The target is an alpha/beta hydrolase-fold protein from Bacillota.

Target sequence: MDTLRFLTEQAIPSLKQQFDLLENIKIILGGYSLAGLFALWASTQTKLFYGVAAASPSVWFPGWMEFEQQHPIQAQHVYLSLGDKEEHTKNAVMAVVGDNIRALHSRLAERGTDCTLEWNSGGHFKDSDMRAAKAFRWMMEEHT

Starting antibody Fv: VH: EVQLVQSGAEVKKPGASVKVSCKASGYTFTDYYIYWVRQAPGQGLEWIGEIFPGSSLTNFNEKFKSRATLTVDTSTSTAYLELSSLRSEDTAVYYCARPAEEHYWGQGTLVTVSS VL: DIQMTQSPSSLSASVGDRVTITCKASQNIDRYLAWFQQKPGKAPKGLIRSASKLLSGVPSRFSGSGSGTDFTLTISSLQPEDFATYYCQQGDGYPWTFGQGTKVEIK

The predicted pose of the binder on its target:
């Protein structure tokens, strides 16, 4: 929404101009939890992002799976991860996160997107900084 | 080794229904979409729809949406396509496939619709 | 629906020839195009995904290129086992759609 408009219309053009960056540089957007979902959603809105690194993304969010079905993720490279205990939550709305992330990964693979689904040990809040770092490392090591 | 094994050929009359099965093995059935494609004799390929066995989430080609039903039985790792109100133009080989980094296809099921 | 148009509809070639098949999409599909090979009486077999990425076990004489609306499958040196019908398929927008096919025949 407004955050995406700021990134695409102000921040990125300004950074390219201010630092004389190449017009075709590879832009990766990443996030954890809700910010991970935002990164996935942003990639449905624009082709600007070469890659999306979504760690433990909130893909349980109501309506997300149906929205992506009609507005596909456009990034060429997508990293997905989830803690192996996250789908065992007592919250029935969030408990679908495991099924949803597996379906999203399969849909991306069906389209031919370069994607992976990594499972981390533990629940949603364990080692979030480290899990985010792993996401960006995957983007850098296999795709540059 | 990934395998998709389909049910045998069917002969149906116009107005009937047909149910084609696709048994998967060699991978985690609930982790990947299965899609269905048909090919009329001497013709090209036409995508019917897909189902995610882990949640039964579906997508359909609008052409088939009113007549096609996709289901799964996760206990037997089997996907099903049911097509109702059959017409002679539904005569085709029906394929299941598991698309991903590898594309695995069933052997096909000939459905013949004749009066 | 996104329409996929292949050219030519058929061609005759000799073993060792370089063969080029084109596929045109009715709208920009970025790189979300796959190529399949089908021999008579057999299920299709995947060759290429994402316009240019060879699937496992596919011989290196097959290559794909293009993005946007125009795509090409190339067989650098045709072999006897390559005589088949080739299909492109777009994976950018539902419903997934196929080209009408290109039959490659022995000359």
């Amino acid at each position: 929404m407004d955050t995406l408009r700021f990134l695409t219309e102000q921040a990125i053009p300004s950074l390219k101009q201010q630092f004389d960056l190449l017009e075709n540089i590879k832009i990766i957007l990443g996030g954890y939890s809700l910010a991970g979902l935002f990164a996935l959603w942003a990639s449905t809105q624009t082709k600007l992002f070469y890659g999306v690194a979504a760690a433990s993304p909130s893909v349980w969010f109501p309506g997300w799976m149906e929205f992506e079905q009609q507005h596909p993720i456009q990034a060429q490279h997508v990293y997905l991860s989830l803690g192996d205990k996250e789908e065992h939550t007592k919250n029935a709305v969030m408990a679908v996160v495991g099924d949803n992330i597996r379906a999203l990964h399969s849909r991306l693979a069906e389209r031919g997107t370069d994607c992976t689904l990594e499972w981390n040990s533990g629940g949603h809040f364990k080692d979030s900084d480290m899990r985010a770092a792993k996401a960006f490392r995957w983007m850098m090591e296999e795709h540059t | 080794e990934v395998q998709l094994v389909q049910s045998g050929a069917e002969v149906k009359k116009p107005g009937a229904s047909v149910k084609v099965s696709c048994k998967a093995s060699g991978y985690t059935f609930t982790d990947y979409y299965i899609y269905w494609v048909r090919q009329a004799p001497g013709q090209g390929l036409e995508w019917i729809g897909e189902i995610f066995p882990g949640s039964s989430l579906t997508n359909f080609n609008e052409k088939f949406k009113s007549r096609a039903t996709l289901t799964v039985d996760t206990s037997t790792s089997t996907a099903y396509l049911e097509l109702s109100s059959l017409r002679s133009e539904d005569t085709a080989v029906y394929y299941c496939a598991r698309p991903a980094e590898e594309h695995y296809w069933g052997q096909g099921t000939l459905v013949t619709v004749s009066s | 629906d996104i329409q996929m148009t292949q050219s030519p509809s058929s061609l005759s070639a000799s073993v060792g020839d370089r063969v080029t098949i084109t596929c045109k999409a009715s709208q920009n599909i970025d790189r979300y195009l796959a190529w399949f090979q089908q021999k008579p009486g057999k299920a299709p077999k995947g060759l290429i995904r994402s316009a240019s990425k060879l699937l496992s076990g596919v011989p290196s004489r097959f290559s794909g290129s293009g993005s946007g609306t125009d795509f090409t499958l190339t067989i650098s040196s045709l072999q006897p086992e390559d005589f088949a019908t080739y299909y492109c398929q777009q994976g950018d927008g539902y419903p997934w759609t196929f080209g009408q096919g290109t039959k490659v025949e022995i000359k």

Every structure and every change in binding described here is a computer prediction, not a measurement.

The first variant swaps F to Y at position H:52 and W to K at position L:96. (H: and L: mark the antibody's heavy and light chains, each numbered sequentially; target residues have no prefix.) H:F52 rests against R102, A103 and S106 on a target helix, while L:W96 hydrogen-bonds to E110 and touches R111. The pair is predicted to be very harmful, leaving no reliable pose. The added hydroxyl may not fit, or lysine may be a poor substitute for a broad ring.

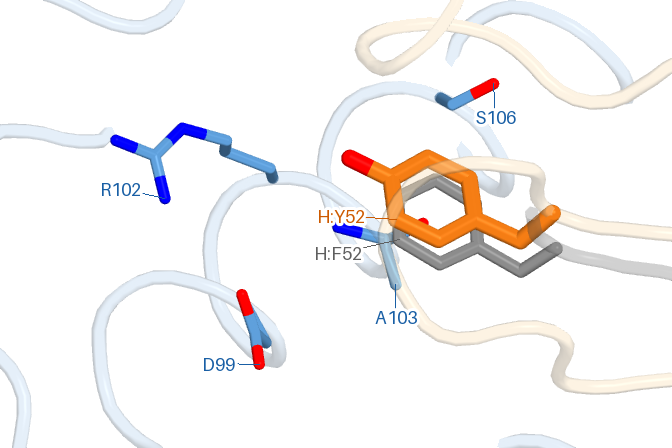
F to Y at H:52 near D99, R102, A103 and S106, with the old side chain gray, the new one orange and target residues blue. In every panel, a dashed line is a polar contact in that particular model; the description keeps to bonds found in a majority of the models.

Back on the starting design, CDR-L1 takes R to M at position L:31 and Y to W at position L:32. The old residues lie against Q76 and R111, respectively. This variant is predicted to bind more tightly and becomes the current lead. Both contacts persist, and hydrogen bonds rearrange: L:S50 and L:K53 gain bonds to the target backbone, while L:R49 and L:W96 lose bonds to G112 and E110. A larger ring, or less positive charge near R111, may suit this patch.

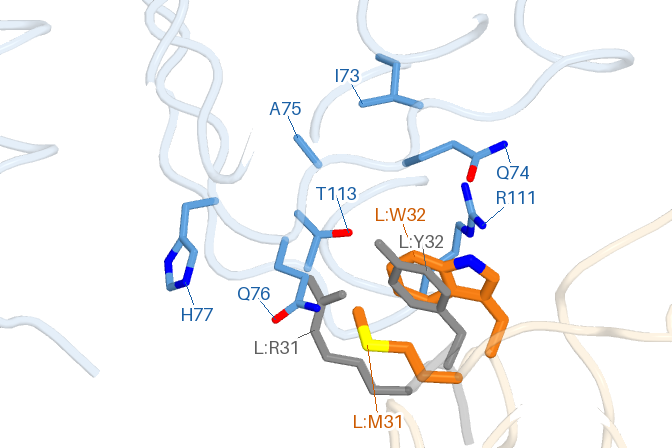
R to M at L:31 and Y to W at L:32, near Q74, Q76, R111 and T113.

Next come K to T at position L:53 and W to G at position L:96. The lysine bonds to the G112 backbone, and the tryptophan now only grazes R107 and E110. Predicted binding is far weaker, with no dependable pose. Threonine may be too short for that bond, and glycine may leave a hole where the antibody's chains meet.

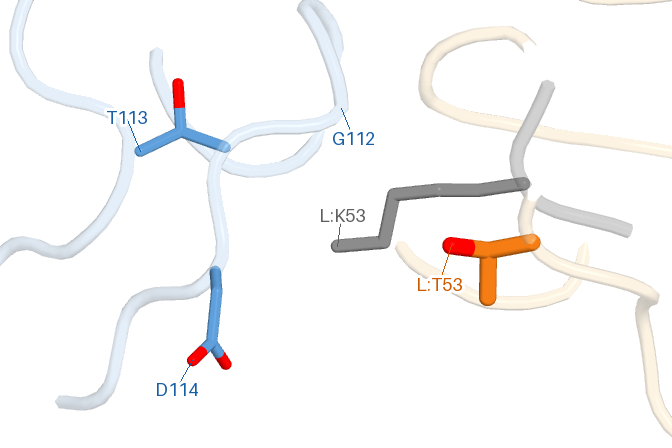
K to T at L:53, beside G112, T113 and D114.

Another variant pairs D to Y at position H:31 with A to L at position H:100. The aspartate forms a salt bridge with R102; the alanine brushes A109 and E110. The swaps are predicted to be harmful. Tyrosine still touches R102, leucine makes only glancing contact, and H:S55 leaves D99. Added bulk at either site may be the problem.

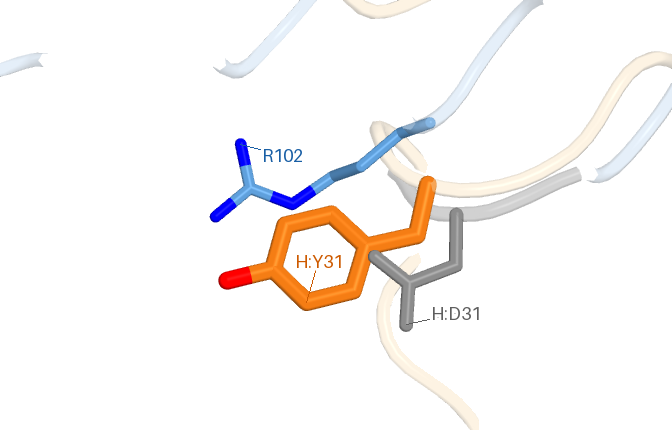
D to Y at H:31, next to R102.

S to H at position H:55 is then tried with A to Y at position H:100. The serine sits against D99, and the alanine skims A109 and E110. This one is predicted to bind much more weakly. No trustworthy pose emerges, but rings may crowd sites that held small residues.

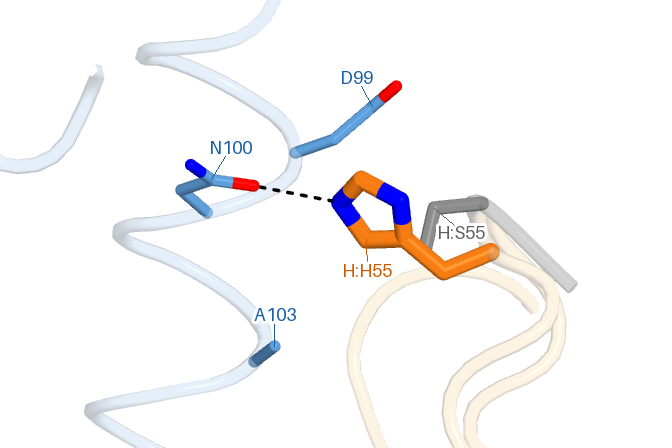
S to H at H:55, near D99, N100 and A103.

The next swaps are F to R at position H:52 and D to Q at position L:30. The phenylalanine contacts R102 and A103, and the aspartate forms a salt bridge with K47. Together they are predicted to be very harmful, and the pose becomes uncertain. Arginine could repel R102, while glutamine cannot balance the charge of K47.

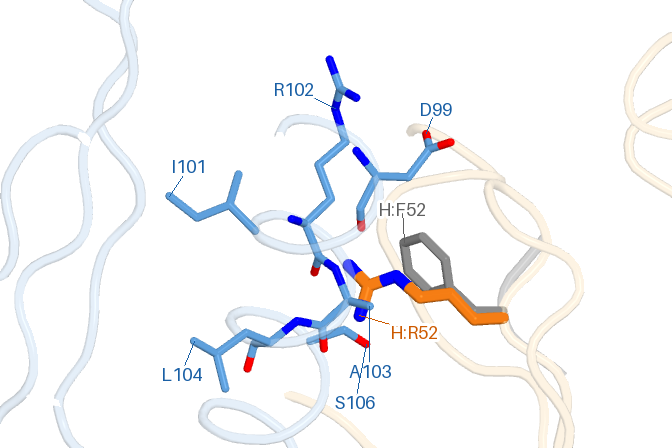
F to R at H:52, laid onto the earlier design's pose near R102, A103 and S106.

Both CDR3 loops now change, with E to R at position H:101 and G to S at position L:91. The old residues hardly reach A109 and R111, respectively. The combination is predicted to be helpful and takes over as the current lead. H:R101 hydrogen-bonds to the backbone of C115 in a target strand, while L:S91 nestles against R111 and hydrogen-bonds with it. Turning loose contacts into polar anchors probably helps, though neither swap is tested alone.

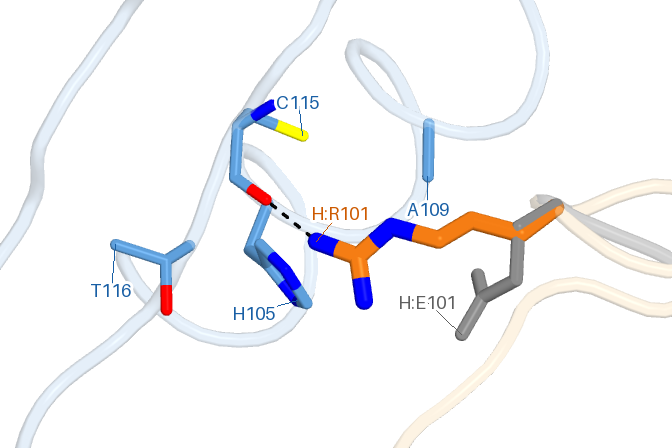
E to R at H:101, with H105, A109, C115 and T116.

From there, a variant swaps W to Q at position L:32 and S to Y at position L:91. The tryptophan covers Q76, R111 and T113, and the serine holds R111. Much weaker binding is predicted, without a credible pose. Removing one ring and adding another elsewhere may spoil the fit around R111.

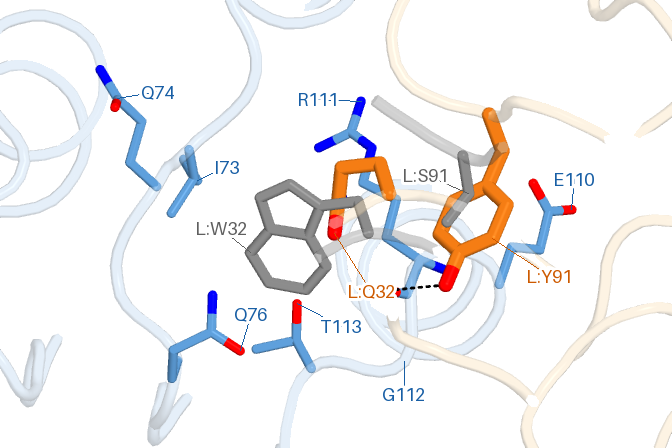
W to Q at L:32 and S to Y at L:91, around Q76, E110, R111 and T113.

Y to R at position H:33 comes with S to E at position L:50. The tyrosine lies along A103, S106 and R107, hydrogen-bonding to the latter two, and the serine bonds to the G112 backbone. These swaps are predicted to do severe harm, and the antibody cannot be placed with confidence. Arginine may repel R107, and glutamate may be too long for the serine's spot.

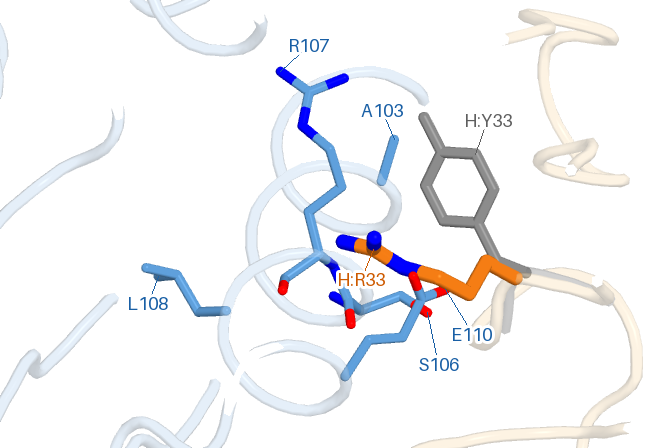
Y to R at H:33, laid onto the earlier design's pose by A103, S106, R107 and E110.

The following variant swaps D to N at position H:31, the salt-bridge partner of R102, and R to G at position H:101, which bonds to C115. The pair is predicted to be harmless but no improvement, so the current lead stays. Asparagine only grazes R102 and S106, and glycine makes no lasting contact. Both lost interactions appear dispensable, hinting that L:S91 mattered more in the earlier gain.

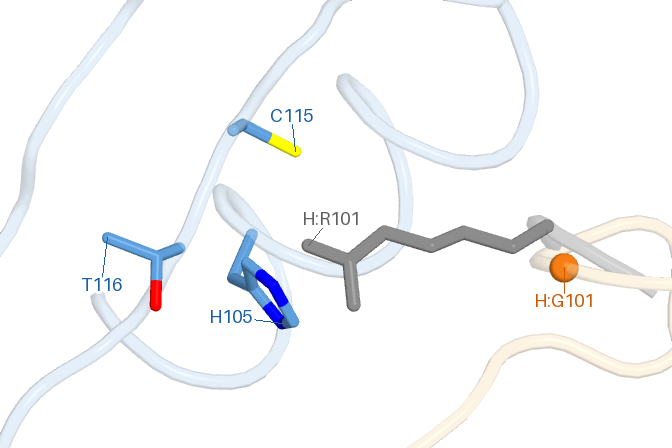
R to G at H:101, near H105, C115 and T116.

Next are F to S at position H:52 and R to Y at framework position L:49. The phenylalanine leans on R102 and A103; the arginine touches G112 and bonds to its backbone. The variant is predicted to bind far more weakly. Serine scarcely reaches A103, and tyrosine touches G112 without the hydrogen bond. Lost packing at H:52 seems the likelier cause, since an earlier variant improved despite losing that same bond.

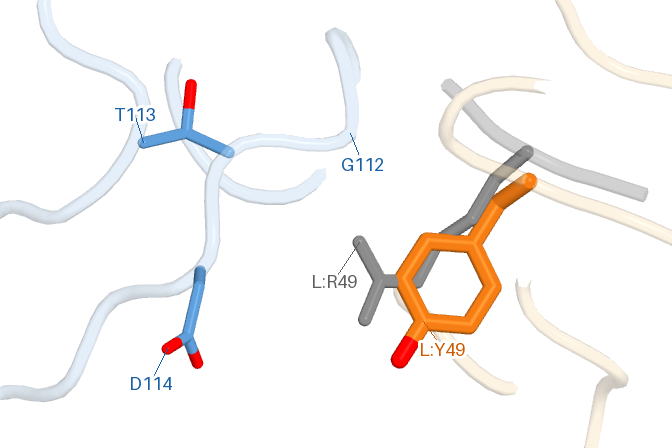
R to Y at L:49, beside G112, T113 and D114.

P to Q at position H:99 is combined with G to T at position L:93. The proline rests on E110, while the glycine has no consistent target contact. Tighter binding is predicted, making this the current lead. H:Q99 keeps the packing and adds hydrogen bonds to the E110 backbone, including one from its own backbone. That plausibly explains the gain, as proline has no backbone NH to donate. L:T93 stays clear of the target, though it could act indirectly.

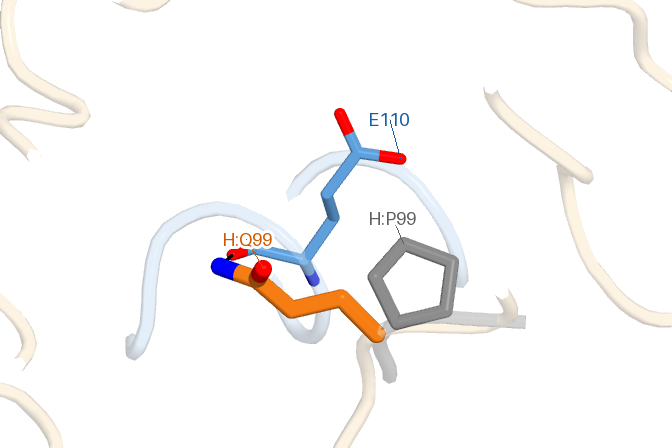
P to Q at H:99, next to E110.

Then come E to R at position H:50 and M to Y at position L:31. The glutamate sits near the similarly negative E110, and the methionine touches Q76. Predicted binding is about the same, so neither swap is kept. H:R50 forms a salt bridge with E110 but lies near the positive R107, and L:Y31 adds a bond to the Q74 backbone. Meanwhile, L:W96 loses its bond to E110 and L:Y94 leaves Q69. The gains and losses may cancel.

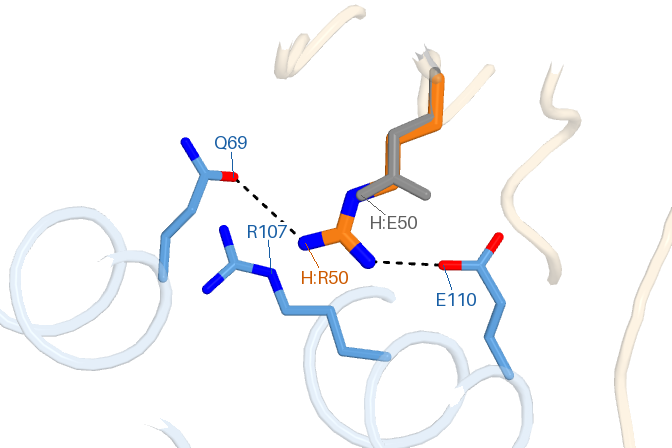
E to R at H:50, among Q69, R107 and E110.

A further variant swaps Y to N at position H:35 and S to Y at position L:91. The tyrosine presses on E110, and the serine hydrogen-bonds with R111. This is predicted to be harmful. The new residues hydrogen-bond to those same partners, but the pose shifts: H:E50 gains a salt bridge with R107, while H:D31 loses its bridge to R102 and H:Y33 its bond to R107. Accommodating a ring at L:91 may displace the antibody.

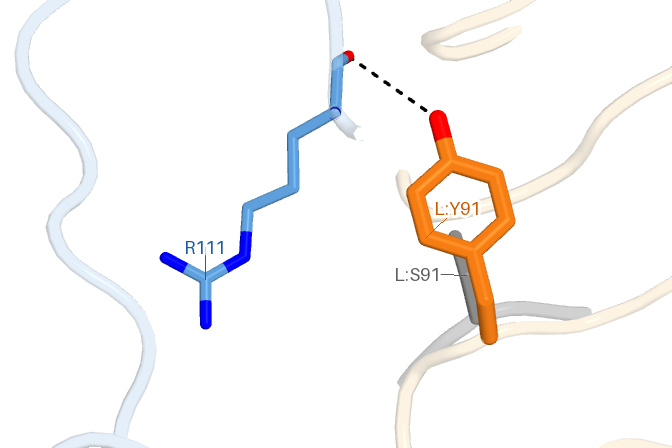
S to Y at L:91 beside R111, with the old binder laid onto the new pose.

The same contacts with E110 and R111 are changed by Y to W at position H:35 and S to D at position L:91. Binding is predicted to be much weaker, and no convincing pose remains. Aspartate looks like a natural partner for R111, but it may be repelled by E110, or tryptophan may be too large.

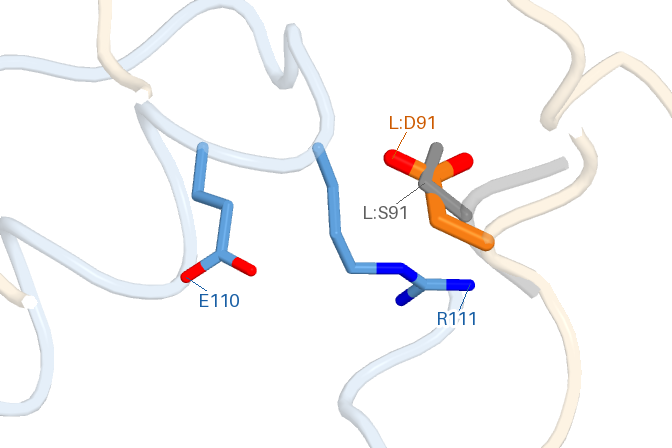
S to D at L:91, near E110 and R111.

The best design is therefore the current lead, carrying H:Q99, H:R101, L:M31, L:W32, L:S91 and L:T93. It is predicted to bind far more tightly than the start, with a confidently modelled interface.

Its sequence: VH: EVQLVQSGAEVKKPGASVKVSCKASGYTFTDYYIYWVRQAPGQGLEWIGEIFPGSSLTNFNEKFKSRATLTVDTSTSTAYLELSSLRSEDTAVYYCARQAREHYWGQGTLVTVSS VL: DIQMTQSPSSLSASVGDRVTITCKASQNIDMWLAWFQQKPGKAPKGLIRSASKLLSGVPSRFSGSGSGTDFTLTISSLQPEDFATYYCQQSDTYPWTFGQGTKVEIK

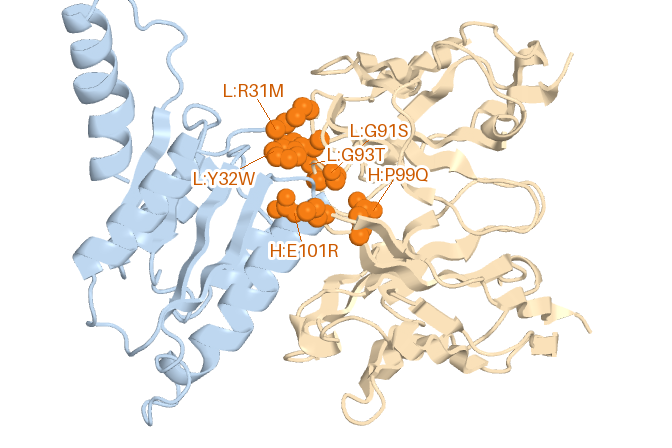
The whole final complex, with the target pale blue, the binder pale orange and side chains that differ from the start as orange spheres.

The predictions favor a binder that grips the helix running from R102 to R111 and the loop just beyond it. Aromatic rings at H:33 and H:52 lie along the helix, and H:Y35 and L:W96 meet E110. Glutamine at H:99 and a small hydroxyl side chain at L:91 bond to the backbone at the helix's end. R111 also gets a broad ring at L:32 and an acidic partner at L:92, while L:R49 and L:S50 hold the G112 backbone.

Positions H:50, H:101 and L:31 look more forgiving, and H:31 accepts asparagine. Because the swaps came in pairs, blame for any single one is tentative. Still, the predictions argue against replacing the rings at H:33, H:35, H:52 or L:96, giving up an aromatic at L:32, adding bulk at H:55 or H:100, or putting a large or acidic residue at L:91.